# Shaping an antibody against a Catenibacterium DNA-binding protein

The starting design is an antibody Fv that sits across a largely helical surface of a DNA-binding protein from Catenibacterium.

Target sequence: MNSQTNSLKMLTREETSKLLNTSLNTLDMLREVGVLKAIKIGKNYMYSQFAIKQFQLDYEGYELSNLVTITNSYKQVSTLEKGRN

Starting design: VH: EVKLEESGGGLVQPGGSMKLSCAASGFNFSKTLFDWVRQSPEKGLEWVAEIRYSKNIIATNYAESVKGRFTISRDDSRSVVYLQMNNLKPEDTGIYYCTGEGSEYWGQGTTLTVSS VL: DIVLTQSPASLAVSLGQRATISCRASESVDLNEVKLLNWFQQKAGQPPKFLIYAASNLHSGVPARFSGSGSGTDFSLIIHPVEEDDTAVYFCQQNNLDSATFGGGTKLEIK

The two are predicted to dock like this:
Amino acid sequence: MNSQTNSLKMLTREETSKLLNTSLNTLDMLREVGVLKAIKIGKNYMYSQFAIKQFQLDYEGYELSNLVTITNSYKQVSTLEKGRN
Amino acid sequence: EVKLEESGGGLVQPGGSMKLSCAASGFNFSKTLFDWVRQSPEKGLEWVAEIRYSKNIIATNYAESVKGRFTISRDDSRSVVYLQMNNLKPEDTGIYYCTGEGSEYWGQGTTLTVSS
Amino acid sequence: DIVLTQSPASLAVSLGQRATISCRASESVDLNEVKLLNWFQQKAGQPPKFLIYAASNLHSGVPARFSGSGSGTDFSLIIHPVEEDDTAVYFCQQNNLDSATFGGGTKLEIK
Repeated sequence: MNSQTNSLKMLTREETSKLLNTSLNTLDMLREVGVLKAIKIGKNYMYSQFAIKQFQLDYEGYELSNLVTITNSYKQVSTLEKGRN
Repeated sequence: EVKLEESGGGLVQPGGSMKLSCAASGFNFSKTLFDWVRQSPEKGLEWVAEIRYSKNIIATNYAESVKGRFTISRDDSRSVVYLQMNNLKPEDTGIYYCTGEGSEYWGQGTTLTVSS
Repeated sequence: DIVLTQSPASLAVSLGQRATISCRASESVDLNEVKLLNWFQQKAGQPPKFLIYAASNLHSGVPARFSGSGSGTDFSLIIHPVEEDDTAVYFCQQNNLDSATFGGGTKLEIK
């Protein structure tokens, strides 16, 4: 099996929830805040493996237990570049 | 169990200096957003300063009313957040709260009085 | 900065009735799909306590008689039914990526 072919698979909401060992509701909050990027394909949000990996790297050690902590962690990790100026 | 405990408040004359401390326990300290928020009868609740970890640097931000006079800092080895306040003015009088995780957690507050 | 205007400044409500507290933001408080408008309760001699985050989500341990809603720049905290323990000052807060600001507070009393 070529692992690069498997790396192009887009994961469903359910697959991503299982992969991250979190609830569907928590996954939705991560997407809604912008912590985990998704692509809406048709009616469904799909998650690239790259987006999942980037999320794991960026948020290691940060608190993501509820919408408050997810929002605060997003603020901490996001690069604040106001107008690139 | 998380806990925030402020100390260092008191009476100071205008133009004086004071340093507040906030002992934080139960947090992942290095990656927790901490703030100082003050409260007075005249102005209500007013955000003062924040300190956070972002992209391998410690970042700070300040309310306009305190820029250049106040400095927020931290000591990760002791799990303490500080607020150094210089050139104090009567309008700086109030209860100073340390908050964690974007105001999710609050300490009991320490009172600063700036008066002649 | 975003200005939050609360109304009324004080409110007296009969036990068991409905209390409605308003907070109006001078501009959007959105972060992506989330409305970053929080509510706090402060009882005399105590620090503020987190009640509601992101307009409508109850913080852990907050009774279901508290609820929040909002559309655009207009937000409401609703307490129904009001109990004696609800005597406090209530603050809204916006906490966007740049700054945090608080409303002026609304004092709730039980008549």

Numbering runs sequentially along each chain. The heavy chain meets target E60 to Y62 and the helical residues V68, N72, K75 and Q76. The light chain covers target R31 to V33, L67, V68, T71, Y74 and K75. All structures and binding outcomes here are computed predictions, and none comes from an experiment.

1. What happens when heavy-chain L33V and E101L are made together? Predicted affinity decreases from the start, our first reference. There, L33 in CDR-H1 rests on target Q76, and the backbone of E101 in CDR-H3 hydrogen-bonds to target N72. The mutant cannot be placed reliably, so its contacts offer no explanation.

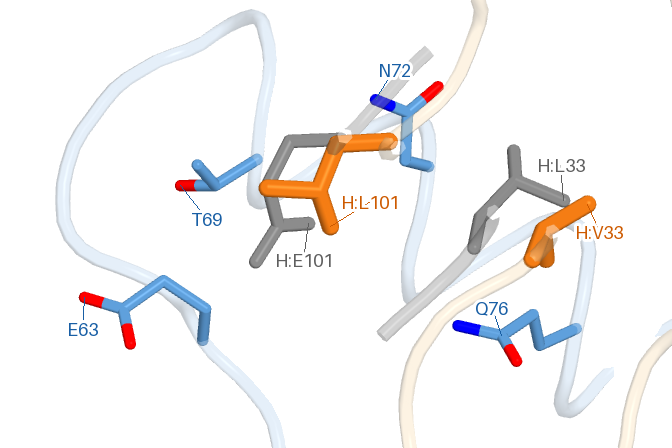
Heavy-chain L33V and E101L near target N72 and Q76, with old side chains gray, new ones orange and target residues blue. Here and below, any dashes link polar atoms that lie close in one sampled model; some don't hold up in repeat predictions, and the text doesn't count them.

2. Does it matter which positive residue CDR-H2 carries, as in heavy-chain R52K? The mutant is favored by the calculation and becomes the reference. Arginine lies against target Q76; lysine keeps that contact and also touches and hydrogen-bonds to target T79. The neighboring heavy-chain Y53 gains a backbone hydrogen bond to target Q76. The slimmer lysine may fit more easily along this helix.

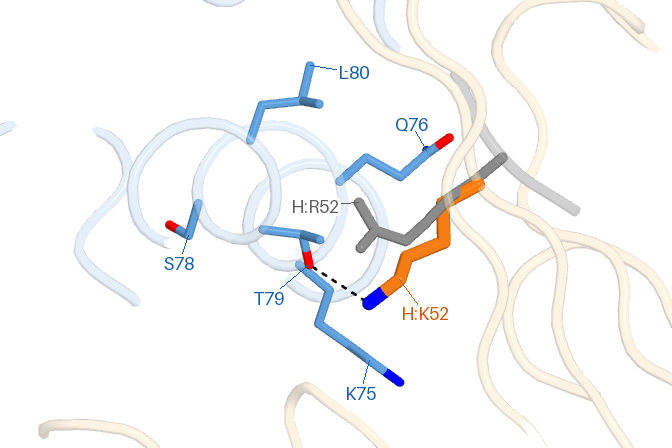
Heavy-chain R52K beside target Q76 and T79.

3. What do histidines bring to that loop, through heavy-chain Y53H and A59H? Predicted affinity stays about level, and neither is kept. H53 retains the backbone hydrogen bonds to target Y62 and Q76 and adds a side-chain bond to Y62. H59 settles against target T79, which alanine only grazes. Extra contacts need not add up to an advantage.

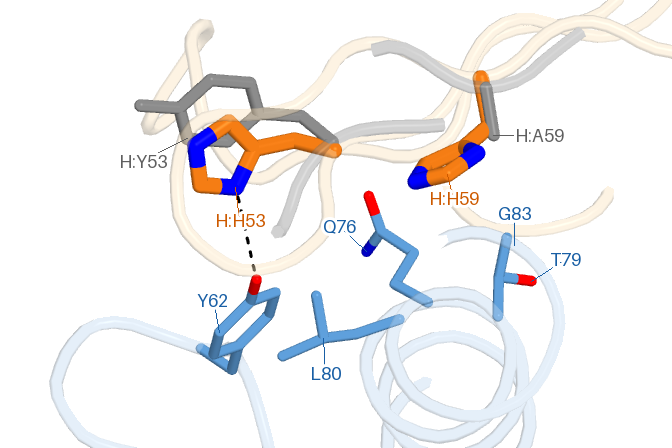
Heavy-chain Y53H and A59H with target Y62, Q76 and T79.

4. How does heavy-chain L33V fare alongside light-chain N32G? The mutant comes out far behind in the prediction. In the reference, the leucine touches target N72 and Q76, while the CDR-L1 asparagine hydrogen-bonds to target Y74 and the backbone of target V33. Glycine cannot make those side-chain bonds, but without a dependable model of the complex, neither mutation can be singled out.

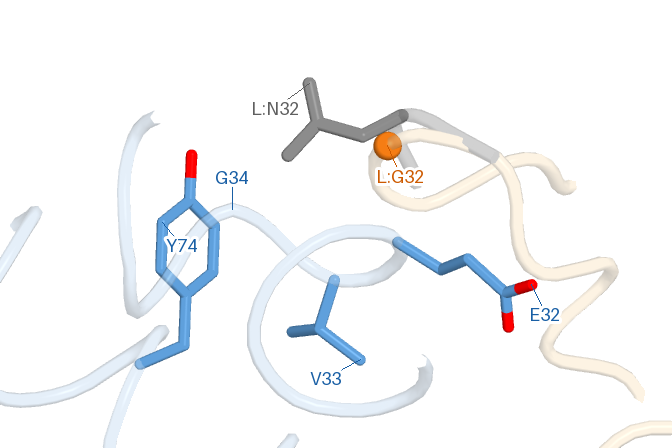
Light-chain N32G near target V33 and Y74.

5. What if CDR-L1 takes light-chain L31R and L36G? The calculation disfavors the pair. The leucines lie on target Y74 and T71 respectively, whereas arginine only brushes target E32 and glycine finds no lasting partner. Light-chain V34 and A54 also lose target L67. Lost nonpolar packing probably outweighs a new contact between light-chain L97 and target S78.

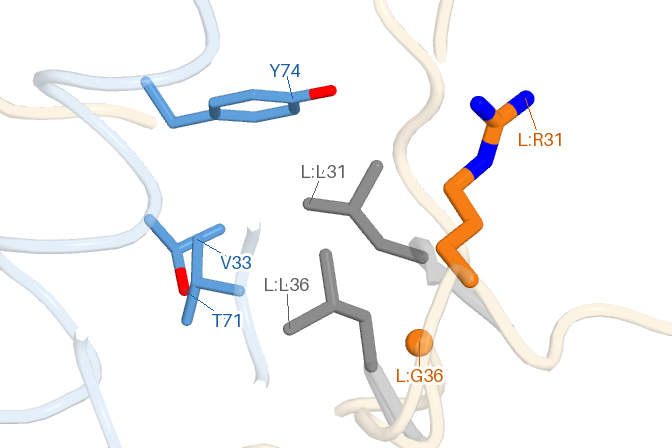
Light-chain L31R and L36G with target V33, T71 and Y74.

6. What does a longer side chain do nearby, in light-chain V34M? Predicted affinity decreases. Methionine meets the same target residues as valine, E32, V33 and L67, so the contacts alone do not explain this. The site may prefer a compact, less flexible side chain.

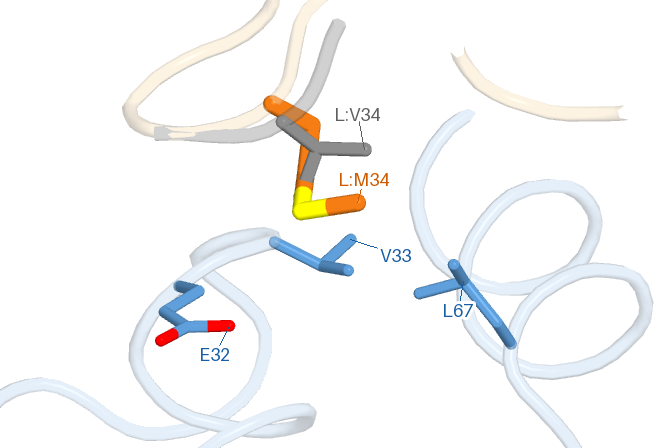
Light-chain V34M beside target E32, V33 and L67.

7. How does CDR-H3 respond to a hydroxyl group, from heavy-chain G102S? The prediction is essentially unchanged, and the reference stays. Serine hydrogen-bonds to target N72, which glycine hardly reaches, and heavy-chain E101 gains a bond there too. Salt bridges from heavy-chain E50 to target K75 and heavy-chain K55 to target D58 disappear, however, so gains and losses may cancel.

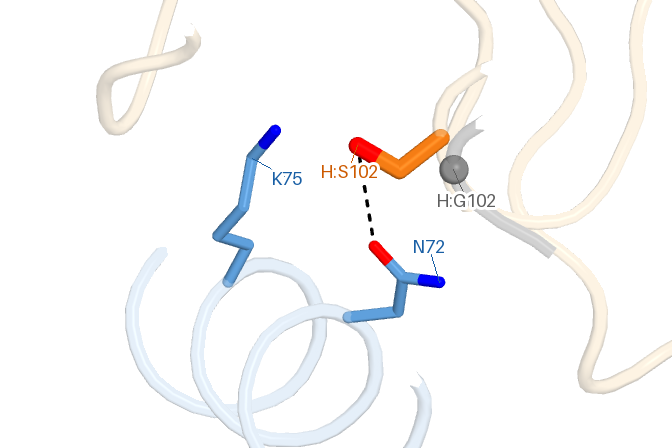
Heavy-chain G102S near target N72 and K75.

8. And what of heavy-chain G102A combined with light-chain L36K? This mutant comes out behind in the prediction. Alanine reaches target K75, and the new lysine still touches target T71. Heavy-chain K52 leaves target T79 to bond with the backbone of target K75 and S78. Putting a charge where leucine packs may be costly, though the effects are not separated.

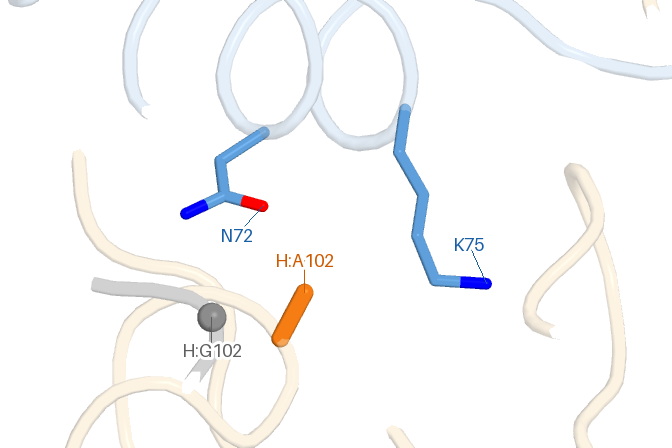
Heavy-chain G102A near target N72 and K75.

9. What follows from light-chain L31V and E33Q? The calculation finds little difference, so neither is carried forward. Valine preserves the contact with target Y74. Glutamine keeps the backbone hydrogen bond to target E32, giving up both a salt bridge to target R31 and a like-charge encounter with E32. That attraction and repulsion may roughly balance.

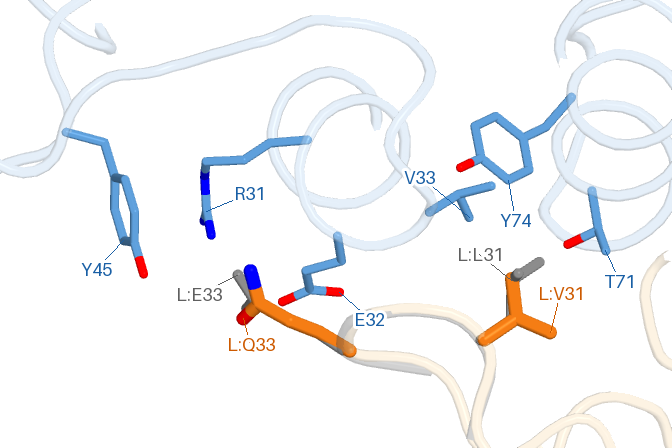
Light-chain L31V and E33Q with target R31, E32 and Y74.

10. What does a negative charge do in CDR-H1, through heavy-chain L33E? It is disfavored by the calculation. Glutamate touches target N72 and Q76 as leucine does, and new hydrogen bonds form elsewhere, but heavy-chain E50 and K55 lose their salt bridges. Since mutant 7 loses those without a net penalty, the cost may lie in partly burying the charge.

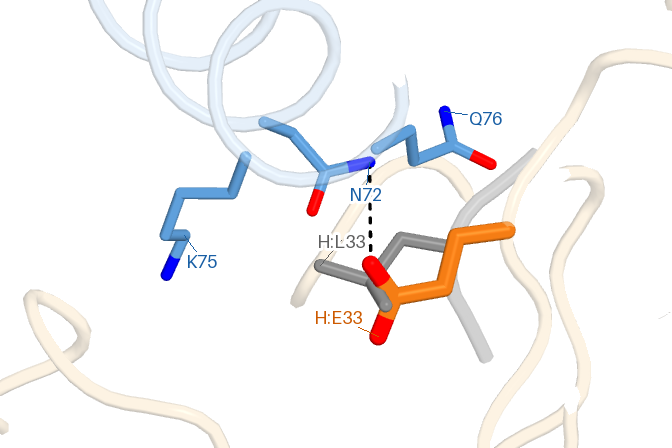
Heavy-chain L33E beside target N72, K75 and Q76.

11. Does light-chain A100S in CDR-L3 make a difference? Predicted affinity holds about steady, and the reference stands. Neither alanine nor serine engages the target consistently. Heavy-chain L33 slips off target N72, apparently with little consequence.

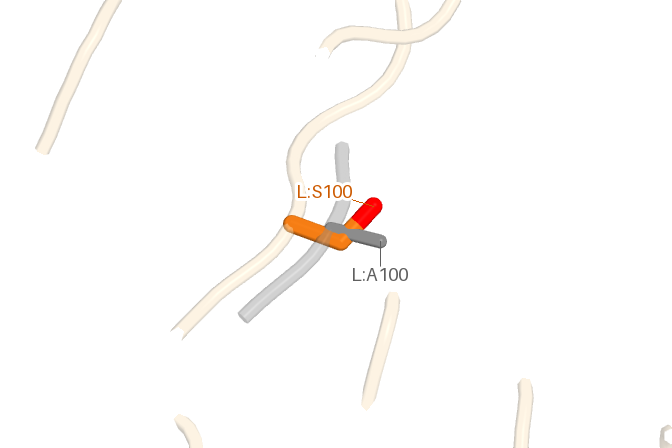
Light-chain A100S, with no target residue near enough to draw.

12. What comes of trimming side chains with heavy-chain Y53G and E104A? Predicted affinity increases, and both join K52 in the new reference. Glycine keeps the backbone bond to target Q76 but loses that to target Y62, while alanine in CDR-H3 nearly lets go of target V68. Heavy-chain E101 gains a hydrogen bond to target N72, heavy-chain L33 withdraws from that residue, and heavy-chain E50 and K55 lose their salt bridges. These contacts do not account for the gain. Loop freedom or reduced negative charge might, but neither mutation is tested alone.

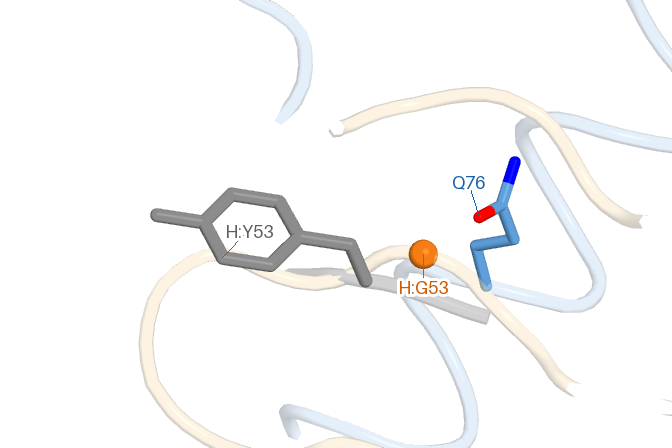
Heavy-chain Y53G near target Q76.

13. How does CDR-L1 take larger nonpolar residues, light-chain L31F and V34L? Predicted affinity decreases sharply. Phenylalanine adds target T71 to the existing Y74 contact, and leucine keeps valine's partners. Heavy-chain contacts build around target K75, but heavy-chain I57 loses target L80 and light-chain A54 loses target L67. The added bulk may shift how the whole antibody sits.

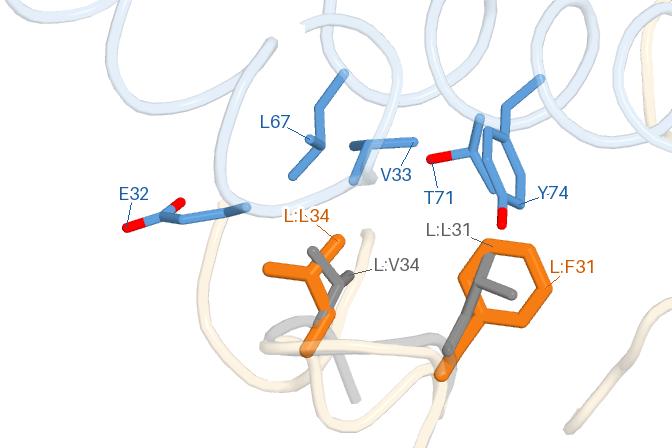
Light-chain L31F and V34L with target V33, L67, T71 and Y74.

14. What about an aromatic residue in CDR-H1, heavy-chain L33W? The calculation strongly disfavors it. Tryptophan presses on target K75 and Q76, which leucine now only skims, and heavy-chain E101 loses its side-chain hydrogen bond to target N72. The large rings plausibly crowd the approach to this helix.

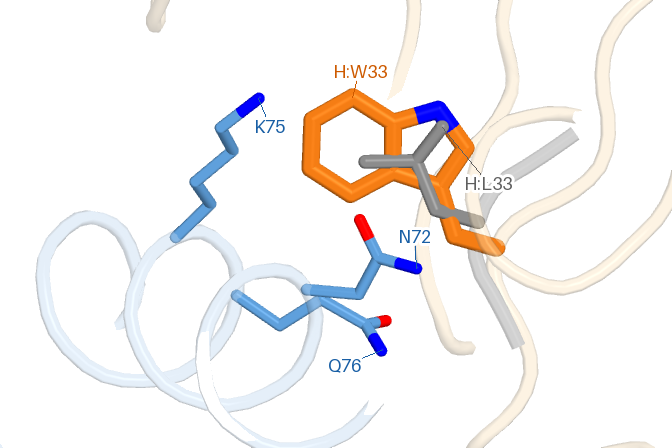
Heavy-chain L33W beside target N72, K75 and Q76.

15. What do heavy-chain L33V and E101L do on the present reference? They come out ahead in the prediction and are kept. Valine lies against target Q76 and makes a backbone hydrogen bond to target N72, while L101 packs against N72 where glutamate hydrogen-bonds. The backbones of heavy-chain S30 and K31 now bond to target Q76 and N72 respectively, and heavy-chain E50 regains target K75, although heavy-chain K52 loses its bond to target T79. The same pair loses in mutant 1, so its value depends on the mutations adopted since, which may let CDR-H1 settle differently.

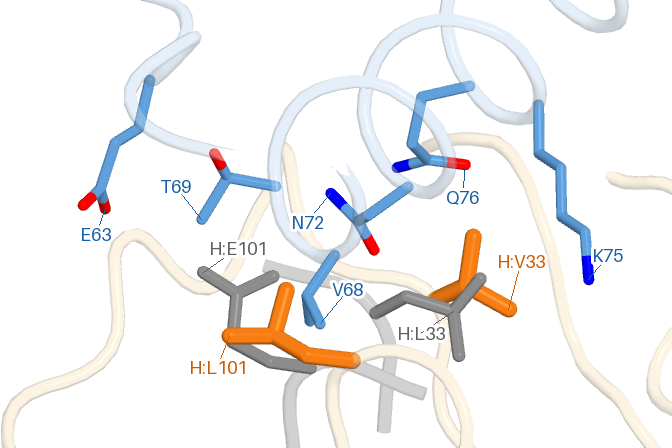
Heavy-chain L33V and E101L with target N72, K75 and Q76.

16. What happens if heavy-chain V33L alone restores the leucine? Predicted affinity decreases, so valine stays. Leucine touches target K75 and Q76, but the backbone bond from this position to target N72 disappears, as do the new backbone bonds of heavy-chain S30 and K31. This isolates a benefit of valine in this setting, probably because its shorter side chain lets the loop approach the helix.

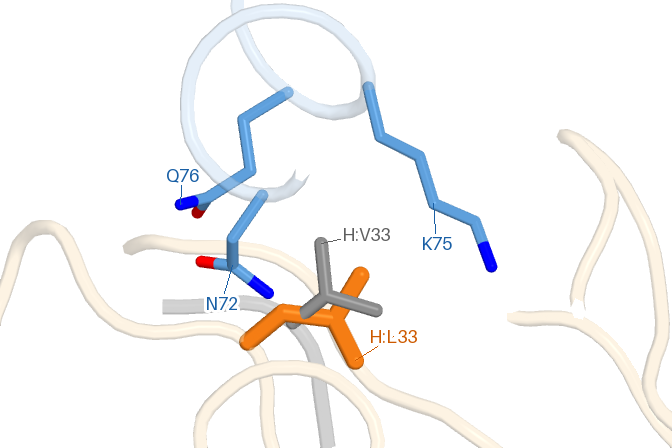
Heavy-chain V33L beside target N72, K75 and Q76.

The best design is mutant 15, carrying heavy-chain L33V, R52K, Y53G, E101L and E104A with the original light chain. It comes out far ahead of the start in the prediction, and its interface is modelled with confidence.

Final design: VH: EVKLEESGGGLVQPGGSMKLSCAASGFNFSKTVFDWVRQSPEKGLEWVAEIKGSKNIIATNYAESVKGRFTISRDDSRSVVYLQMNNLKPEDTGIYYCTGLGSAYWGQGTTLTVSS VL: DIVLTQSPASLAVSLGQRATISCRASESVDLNEVKLLNWFQQKAGQPPKFLIYAASNLHSGVPARFSGSGSGTDFSLIIHPVEEDDTAVYFCQQNNLDSATFGGGTKLEIK

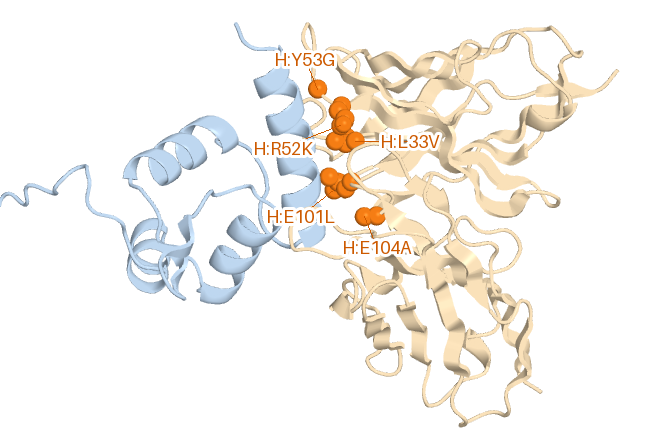
The final complex, with the target pale blue, the binder pale orange and side chains that differ from the start as orange spheres.

So what does this target want? The predictions favor heavy-chain loops that hydrogen-bond through their backbones to target N72 and Q76, from positions 30, 31, 33 and 53. Heavy-chain position 33 suits compact valine once the other mutations are present, while glutamate and tryptophan are disfavored where tried. Lysine at heavy-chain 52 is favored beside target T79. Heavy-chain G53, L101 and A104 are supported only in combinations. Heavy-chain I57 covers target T79, L80 and G83, and heavy-chain E50 pairs with target K75, though that bridge does not track the outcomes.

On the light chain, the predictions favor keeping modest nonpolar side chains: leucine at 31 against target Y74, valine at 34 against target E32 and V33, and leucine at 36 against target T71. Light-chain F50 and Y53 supply aromatic cover near target V68, and CDR-L3 holds target Y74 and K75, although those binder residues go untested. Avoid enlarging light-chain 34. Paired mutations also caution against light-chain arginine or phenylalanine at 31, glycine at 32, and glycine or lysine at 36.